# A minibinder for the helical face of a Tsi6 family immunity protein

The binder covers a mostly helical surface on its target, a Tsi6 family immunity protein from Gammaproteobacteria. A tyrosine lies at the centre of this surface, with nonpolar patches and basic side chains on either side. All structures and outcomes here are computed predictions, and none has been tested in the laboratory.

Target sequence: MKALITQALVELERFPLPWQAMVRKQLEYCFAVVLAEASPEKLEQLNIGLIAVREIDEEDPLHSLLIGIQYKLQRKFLLYAAKVRLNIR

Starting binder, 71 residues: MSEEERERIREAIRVLPRMLKHLMKLAKEELEEDLEEALENGSEEEFILAIIVDIAIAPIWARNVVNYFSQ

Folding the sequences together gives this model.
């Protein structure tokens, strides 16, 4: 996960457009969640995948990175929360 | 309904199916890996839970699209 977020931050620099800062802030939040330095509670508010679909060509490697990061993190923490709620180990 | 509201709805209608298509592709790939693990480890409960979680992501992405275009 850290490697994917780092790669996305590097690729993001190719897009000096109004939405860049919003994506950078969200990727930095994702990185802090992976490092256990921030709460995962805002993961459901991520829109980097939506921005990728709207603003970035499907052929660009950043397109798949943003969608994948959003999905993988949201899935990971929903699965964890569901296991805790159901008391499953 | 104002013309601005109509245009925001049109944008959501264009974007949401594409988001859901990506979700379905990613979920299929992850569930194929989960199925392989369940067959090796005999954990049907974790596989079923993974399916439920992937289904739960769809309304989260749908709400995100609606909120984004409701500004």
């Amino acid at each position: 996960m850290k490697a994917l977020i780092t790669q996305a931050l590097v690729e993001l620099e190719r897009f000096p457009l109004p939405w860049q800062a919003m994506v950078r802030k969200q990727l930095e939040y994702c990185f802090a969640v992976v490092l256990a330095e921030a709460s995962p509670e805002k993961l459901e508010q991520l829109n980097i995948g939506l921005i990728a679909v709207r603003e970035i060509d499907e052929e660009d490697p950043l397109h798949s990175l943003l969608i994948g990061i959003q999905y993988k993190l949201q899935r990971k923490f929903l699965l964890y929360a569901a296991k805790v709620r159901l008391n499953i180990r | 309904m104002s013309e601005e509201e109509r245009e925001r709805i049109r944008e959501a209608i264009r974007v949401l199916p594409r988001m859901l298509k990506h979700l379905m592709k990613l979920a299929k790939e992850e569930l194929e890996e989960d199925l392989e693990e369940a067959l090796e480890n005999g954990s049907e409960e974790e596989f079923i839970l993974a399916i439920i979680v992937d289904i739960a992501i769809a309304p989260i992405w749908a709400r995100n699209v609606v909120n984004y275009f409701s500004q």

The binder's first and second helices meet over target Tyr71 and Arg75. On one side they cover target Leu50, Val53 and Arg54, and on the other the second helix reaches target Leu79, Ala82 and Lys83. Each step edits the baseline, the best design so far.

## The flanks and the central tyrosine

Step 1 makes p.Ala50Ile and p.Phe69Met in the second helix, where Ala50 grazes target Arg75 and Leu79, and Phe69 rests on target Arg54. The variant is far inferior by the score. Ile50 adds bulk without closer contact, Met69 only brushes Arg54, and binder Val65 leaves target Leu50. Looser packing at this end may contribute.

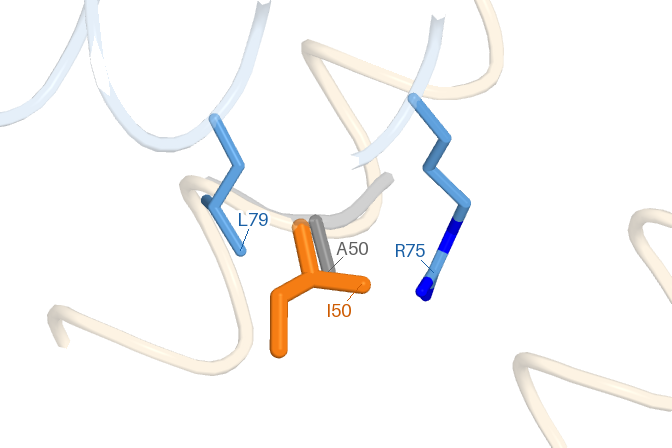
The p.Ala50Ile edit, with the old side chain in gray, the new one in orange, and target Arg75 and Leu79 in blue. Only one of the repeated predictions is pictured each time, with dashes for its possible hydrogen bonds; the text goes by what most predictions agree on, which may be fewer bonds.

Step 2 pairs p.Glu11Ala with p.Ile57Phe. Glu11, in the first helix, skims target Arg54, while Ile57, in the second, sits against target Tyr71 and Arg75. By the score, the result is greatly inferior. The binder cannot be placed reliably, so its contacts are unknown. A rigid ring may crowd the centre, although the lost acid could also matter.

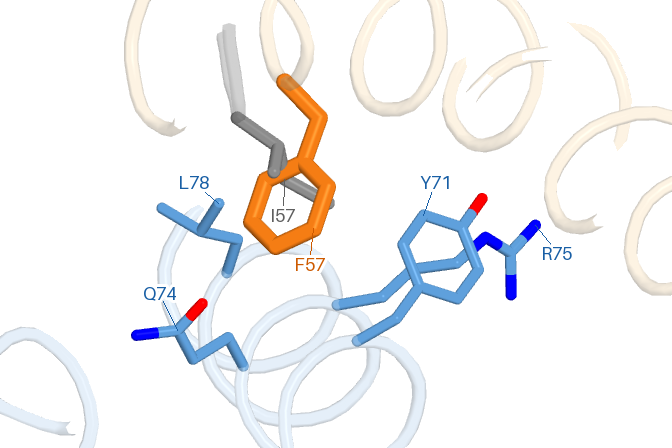
The p.Ile57Phe edit beside target Tyr71, Gln74, Arg75 and Leu78.

Step 3 combines p.Arg18Thr and p.Asn64Ser. Arg18, in the first helix, leans on target Val53 and hydrogen-bonds to its backbone. Asn64, in the second, lightly meets target Glu44, Gln45, Leu46 and Leu50. This pair is inferior by the score. Thr18 keeps the packing without the hydrogen bond, and Ser64 grazes only Leu46 and Leu50, suggesting that the shorter side chains lack reach.

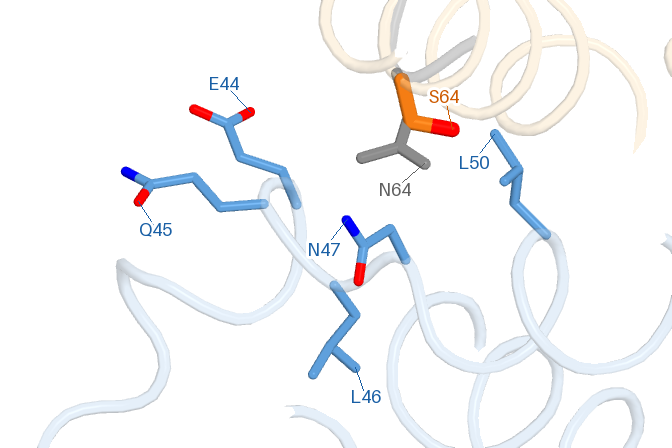
The p.Asn64Ser edit near target Glu44, Gln45, Leu46 and Leu50.

Step 4 introduces p.His22Phe and p.Phe69Asp. His22, in the first helix, contacts target His63 and Ile67, and Phe69 lies on target Arg54. The score is essentially level, and the baseline stays. Phe22 additionally reaches target Val53 and Glu58, while Asp69 forms a salt bridge with Arg54. Charge pairing may substitute for ring packing, or the edits may offset each other.

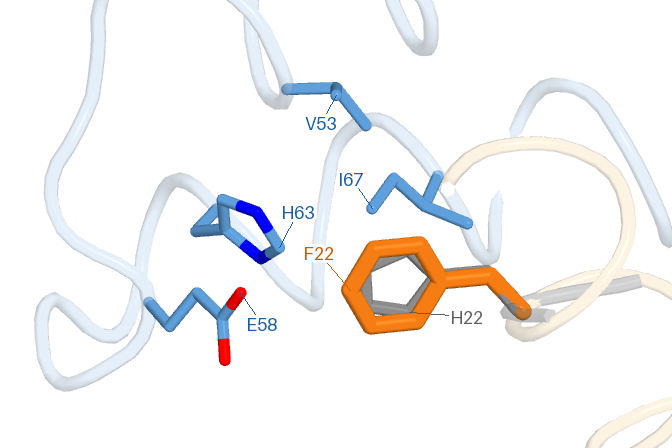
The p.His22Phe edit among target Val53, Glu58, His63 and Ile67.

Step 5 applies p.Leu26Val and p.Ala27Val to the first helix, where Leu26 presses on target Tyr71 and Ala27 just reaches it. The design is far inferior by the score. Both valines contact Tyr71, so the contacts do not explain the drop. Valine branches close to the backbone, and adjacent valines may destabilize the helix.

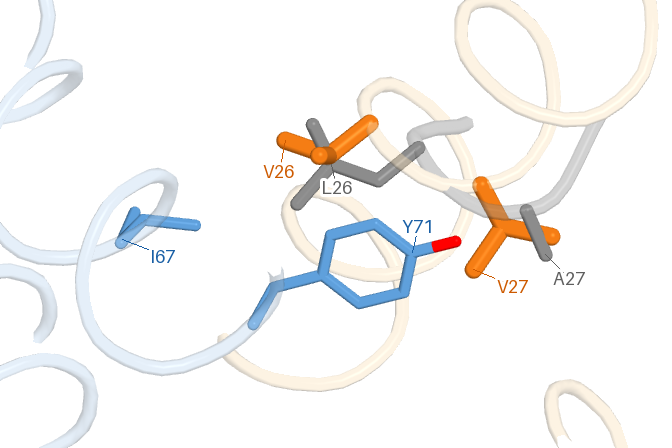
The p.Leu26Val and p.Ala27Val edits beside target Ile67 and Tyr71.

## Target Arg75 and the Leu79 patch

Step 6 makes p.Leu49Gln and p.Asp54Tyr in the second helix. Leu49 covers target Leu79, Ala82 and Lys83, while Asp54 hydrogen-bonds to target Tyr71 and pairs with target Arg75. The score marks this variant as much inferior. Gln49 loses Ala82, Tyr54 makes neither polar interaction, and binder Glu46 loses its salt bridge to Lys83. Poorer nonpolar cover and lost charge pairing are both plausible causes.

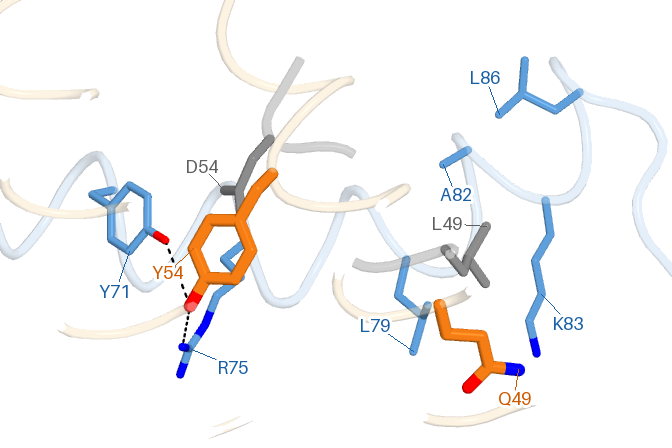
The p.Leu49Gln and p.Asp54Tyr edits with target Tyr71, Arg75, Leu79, Ala82 and Lys83.

Step 7 joins p.Asp34Arg with p.Leu49Asn. Asp34, in the first helix, forms a salt bridge with target Arg75, and Leu49 covers the patch around target Leu79. The outcome is far inferior by the score. Arg34 cannot pair with Arg75, Asn49 retains only a faint contact with target Lys83, and binder Val53 leaves target Leu78. Either the charge reversal or the small polar replacement could be responsible.

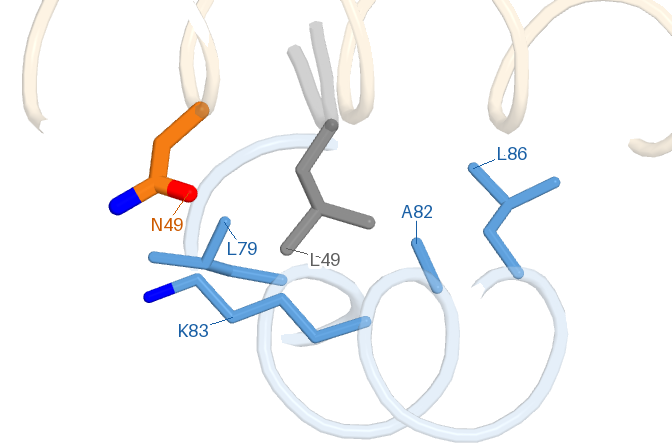
The p.Leu49Asn edit facing target Leu79, Ala82, Lys83 and Leu86.

## The nonpolar patches on either side

Step 8 brings p.Met19Leu and p.Asn67Ile. Met19, in the first helix, lies over target Gly49, Leu50 and Val53, while Asn67, in the second, has no consistent target partner. The variant is superior by the score, and both edits enter the baseline. Leu19 keeps the same partners, and Ile67 gains none. Elsewhere, binder Val15 settles against target Arg54, binder Tyr68 hydrogen-bonds to that arginine, and binder Phe69 reaches target Leu50. The less flexible leucine may seat this end better, or isoleucine may support the helix better than asparagine.

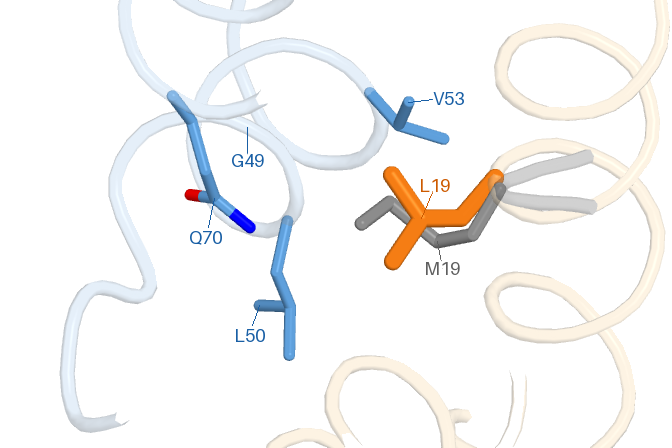
The p.Met19Leu edit with target Gly49, Leu50, Val53 and Gln70.

Step 9 tries p.His22Ser and p.Leu49Met, replacing the histidine on target His63 and Ile67 and the leucine on target Leu79, Ala82 and Lys83. By the score it is far inferior. Ser22 has no lasting contact, and nearby binder Leu19 and Leu23 lose target Gly49 and Tyr71, respectively. Met49 trades Lys83 for target Leu86. Together with step 4, this suggests that position 22 needs bulk, though the methionine may share the blame.

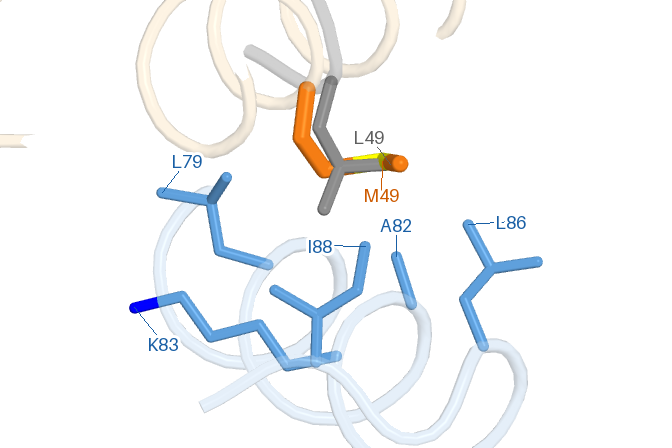
The p.Leu49Met edit beside target Leu79, Ala82, Lys83 and Leu86.

Step 10 combines p.Glu11Arg and p.Val53Tyr. Glu11 now forms a salt bridge with target Arg54, and binder Val53, in the second helix, nestles among target Arg75, Leu78 and Leu79. The pair proves greatly inferior by the score. No dependable model of the complex emerges. Repulsion between arginines and crowding by tyrosine are reasonable guesses.

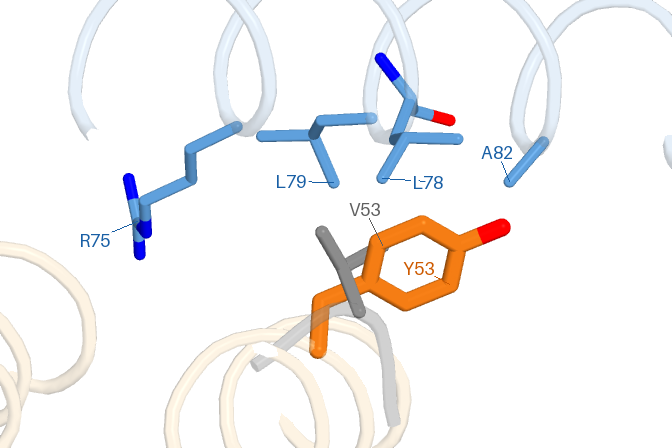
The p.Val53Tyr edit, overlaid on the baseline's pose, with target Arg75, Leu78, Leu79 and Ala82.

## Behind and beside the contact face

Step 11 makes p.Ile51Val and p.Pro59Leu at second-helix positions that have no regular contact with the target. The design is superior by the score and becomes the baseline. Neither new residue engages the target, but binder Asp54 now also lies against target Tyr71, and binder Glu46 eases off target Lys83. These shifts explain little. Proline interrupts helical hydrogen bonding, so replacing it may steady the helix, although its effect cannot be separated from the valine's.

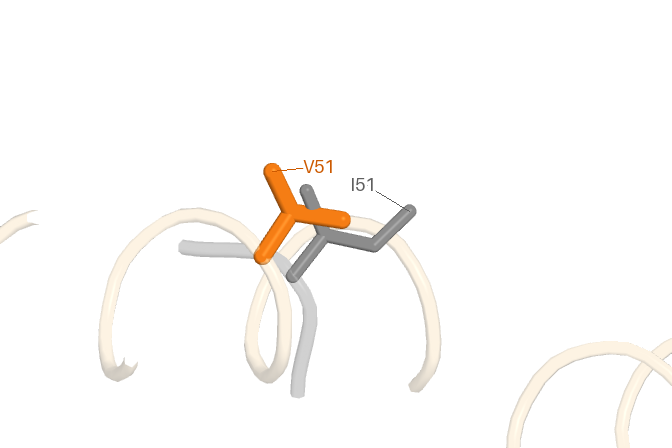
The p.Ile51Val edit, with no target residue near enough to draw.

Step 12 applies p.Leu31Trp in the first helix and p.Ala50Met in the second. Both old residues skim target Arg75, and Ala50 also skims target Leu79. The result is inferior by the score. Trp31 stays marginal, Met50 makes firmer contact with Leu79, and binder Glu46 pairs with target Lys83. The contacts give no clear cause, though binder Tyr68 loses target Ile51. As in step 1, added bulk at this edge may be awkward to accommodate.

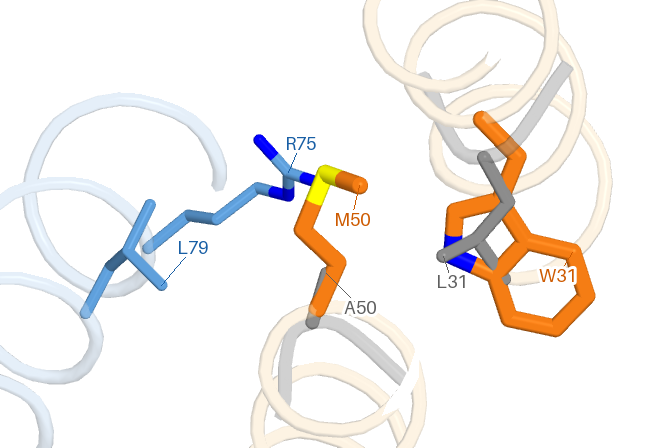
The p.Ala50Met and p.Leu31Trp edits near target Arg75 and Leu79.

## The charged rim

Step 13 pairs p.Glu11Asp with p.Glu30Met in the first helix. Glu11 bridges to target Arg54, while Glu30 lies along target Tyr71 and Arg75 and pairs with the latter's charge. The variant is comparable by the score and is not carried forward. Asp11 keeps its salt bridge, and Met30 keeps the packing alone, so a negative charge at position 30 appears dispensable.

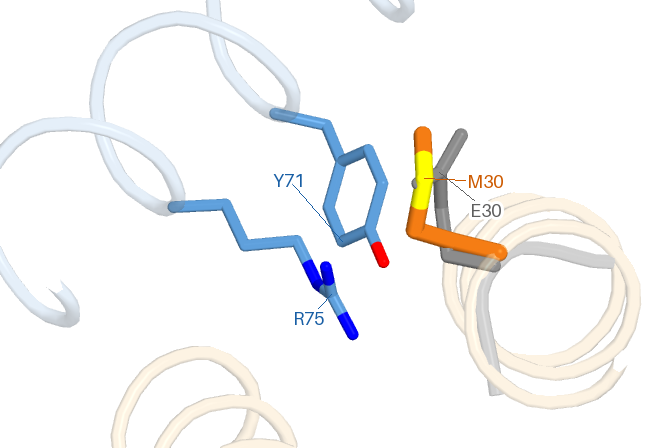
The p.Glu30Met edit against target Tyr71 and Arg75.

Step 14 introduces p.Ala27Arg and p.Glu46Arg. Ala27 grazes target Tyr71, and Glu46, early in the second helix, sits loosely by target Lys83, Ile88 and Arg89. Judged by the score, the design is far inferior. Arg27 gains no firmer contact, and Arg46 puts a positive charge close to Lys83. Repulsion is a likely contributor, and position 27 may also suit a small residue.

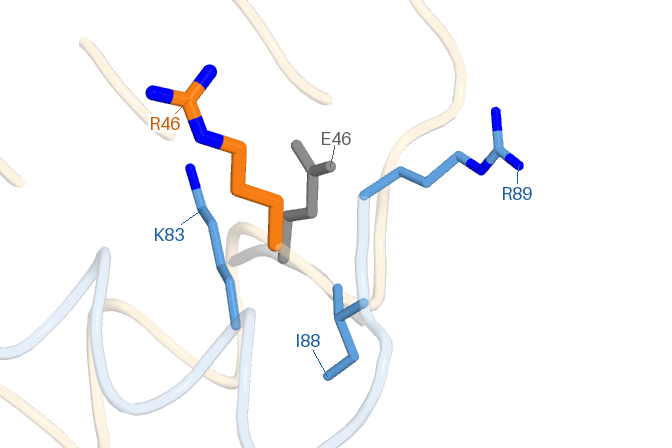
The p.Glu46Arg edit near target Lys83, Ile88 and Arg89.

Step 15 makes p.Leu26Phe and p.Glu30Arg. Both old residues contact target Tyr71, and Glu30 also pairs with target Arg75. This variant is inferior by the score. Phe26 spreads onto target Ile67 and Gly68, but Arg30 lies against the like-charged Arg75, which loses its salt bridge to binder Asp54. Since neutral methionine is tolerated in step 13, added positive charge seems a likelier cause than the missing acid.

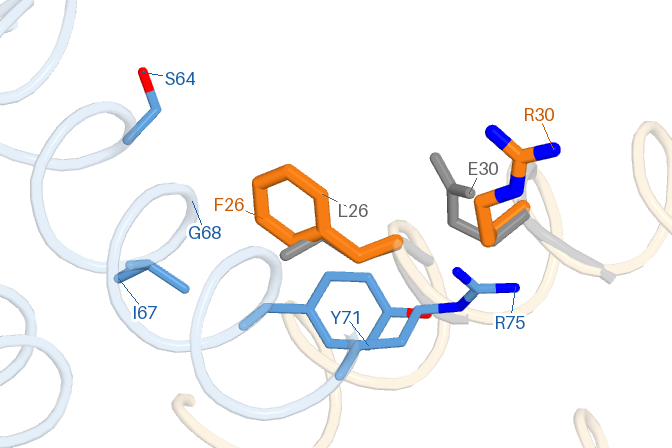
The p.Leu26Phe and p.Glu30Arg edits with target Ile67, Gly68, Tyr71 and Arg75.

Step 16 combines p.Arg18Lys and p.Asp34Glu. Arg18 contacts target Val53, bonds to its backbone and now pairs with target Glu58, while Asp34 pairs with target Arg75. The score is about unchanged, so the baseline stands. Lys18 keeps only the Val53 packing, and Glu34 preserves the salt bridge. The polar bonds of Arg18 thus seem optional, and length or charge may be what threonine lacks in step 3.

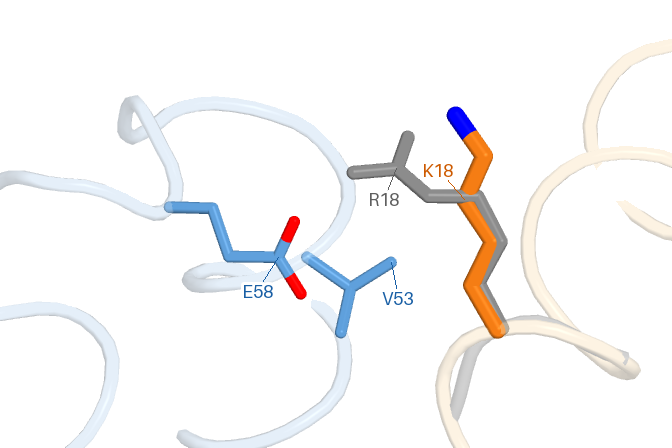
The p.Arg18Lys edit beside target Val53 and Glu58.

## The whole interface

The best design carries p.Met19Leu, p.Ile51Val, p.Pro59Leu and p.Asn67Ile. It is far superior to the start by the score, and its interface is predicted with confidence.

Final binder: MSEEERERIREAIRVLPRLLKHLMKLAKEELEEDLEEALENGSEEEFILAVIVDIAIALIWARNVVIYFSQ

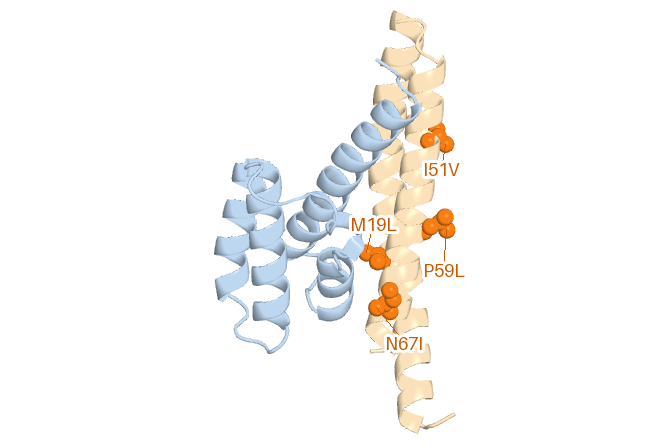
The final complex, with the target in pale blue, the binder in pale orange and the changed side chains as orange spheres.

Because the edits come in pairs, preferences at single positions remain inferences. The predictions favor a nonpolar cradle for target Tyr71, built from binder Leu23, Leu26, Ile57 and Trp61, with acids at binder positions 34 and 54 to meet target Arg75. On the flanks, they favor binder Leu49 and Val53 over the target's Leu79 patch, binder Leu19 and Tyr68 over target Leu50, and a ring at binder position 22 against target His63 and Ile67. Either acid at binder position 11 suits target Arg54.

The predictions disfavor arginine facing the target's basic residues, polar side chains at binder position 49, large rings at 53 and 57, and extra bulk at 27 and 50. Of the retained edits, only p.Met19Leu contacts the target, so residues that support the binder's helices may deserve as much attention as new contacts.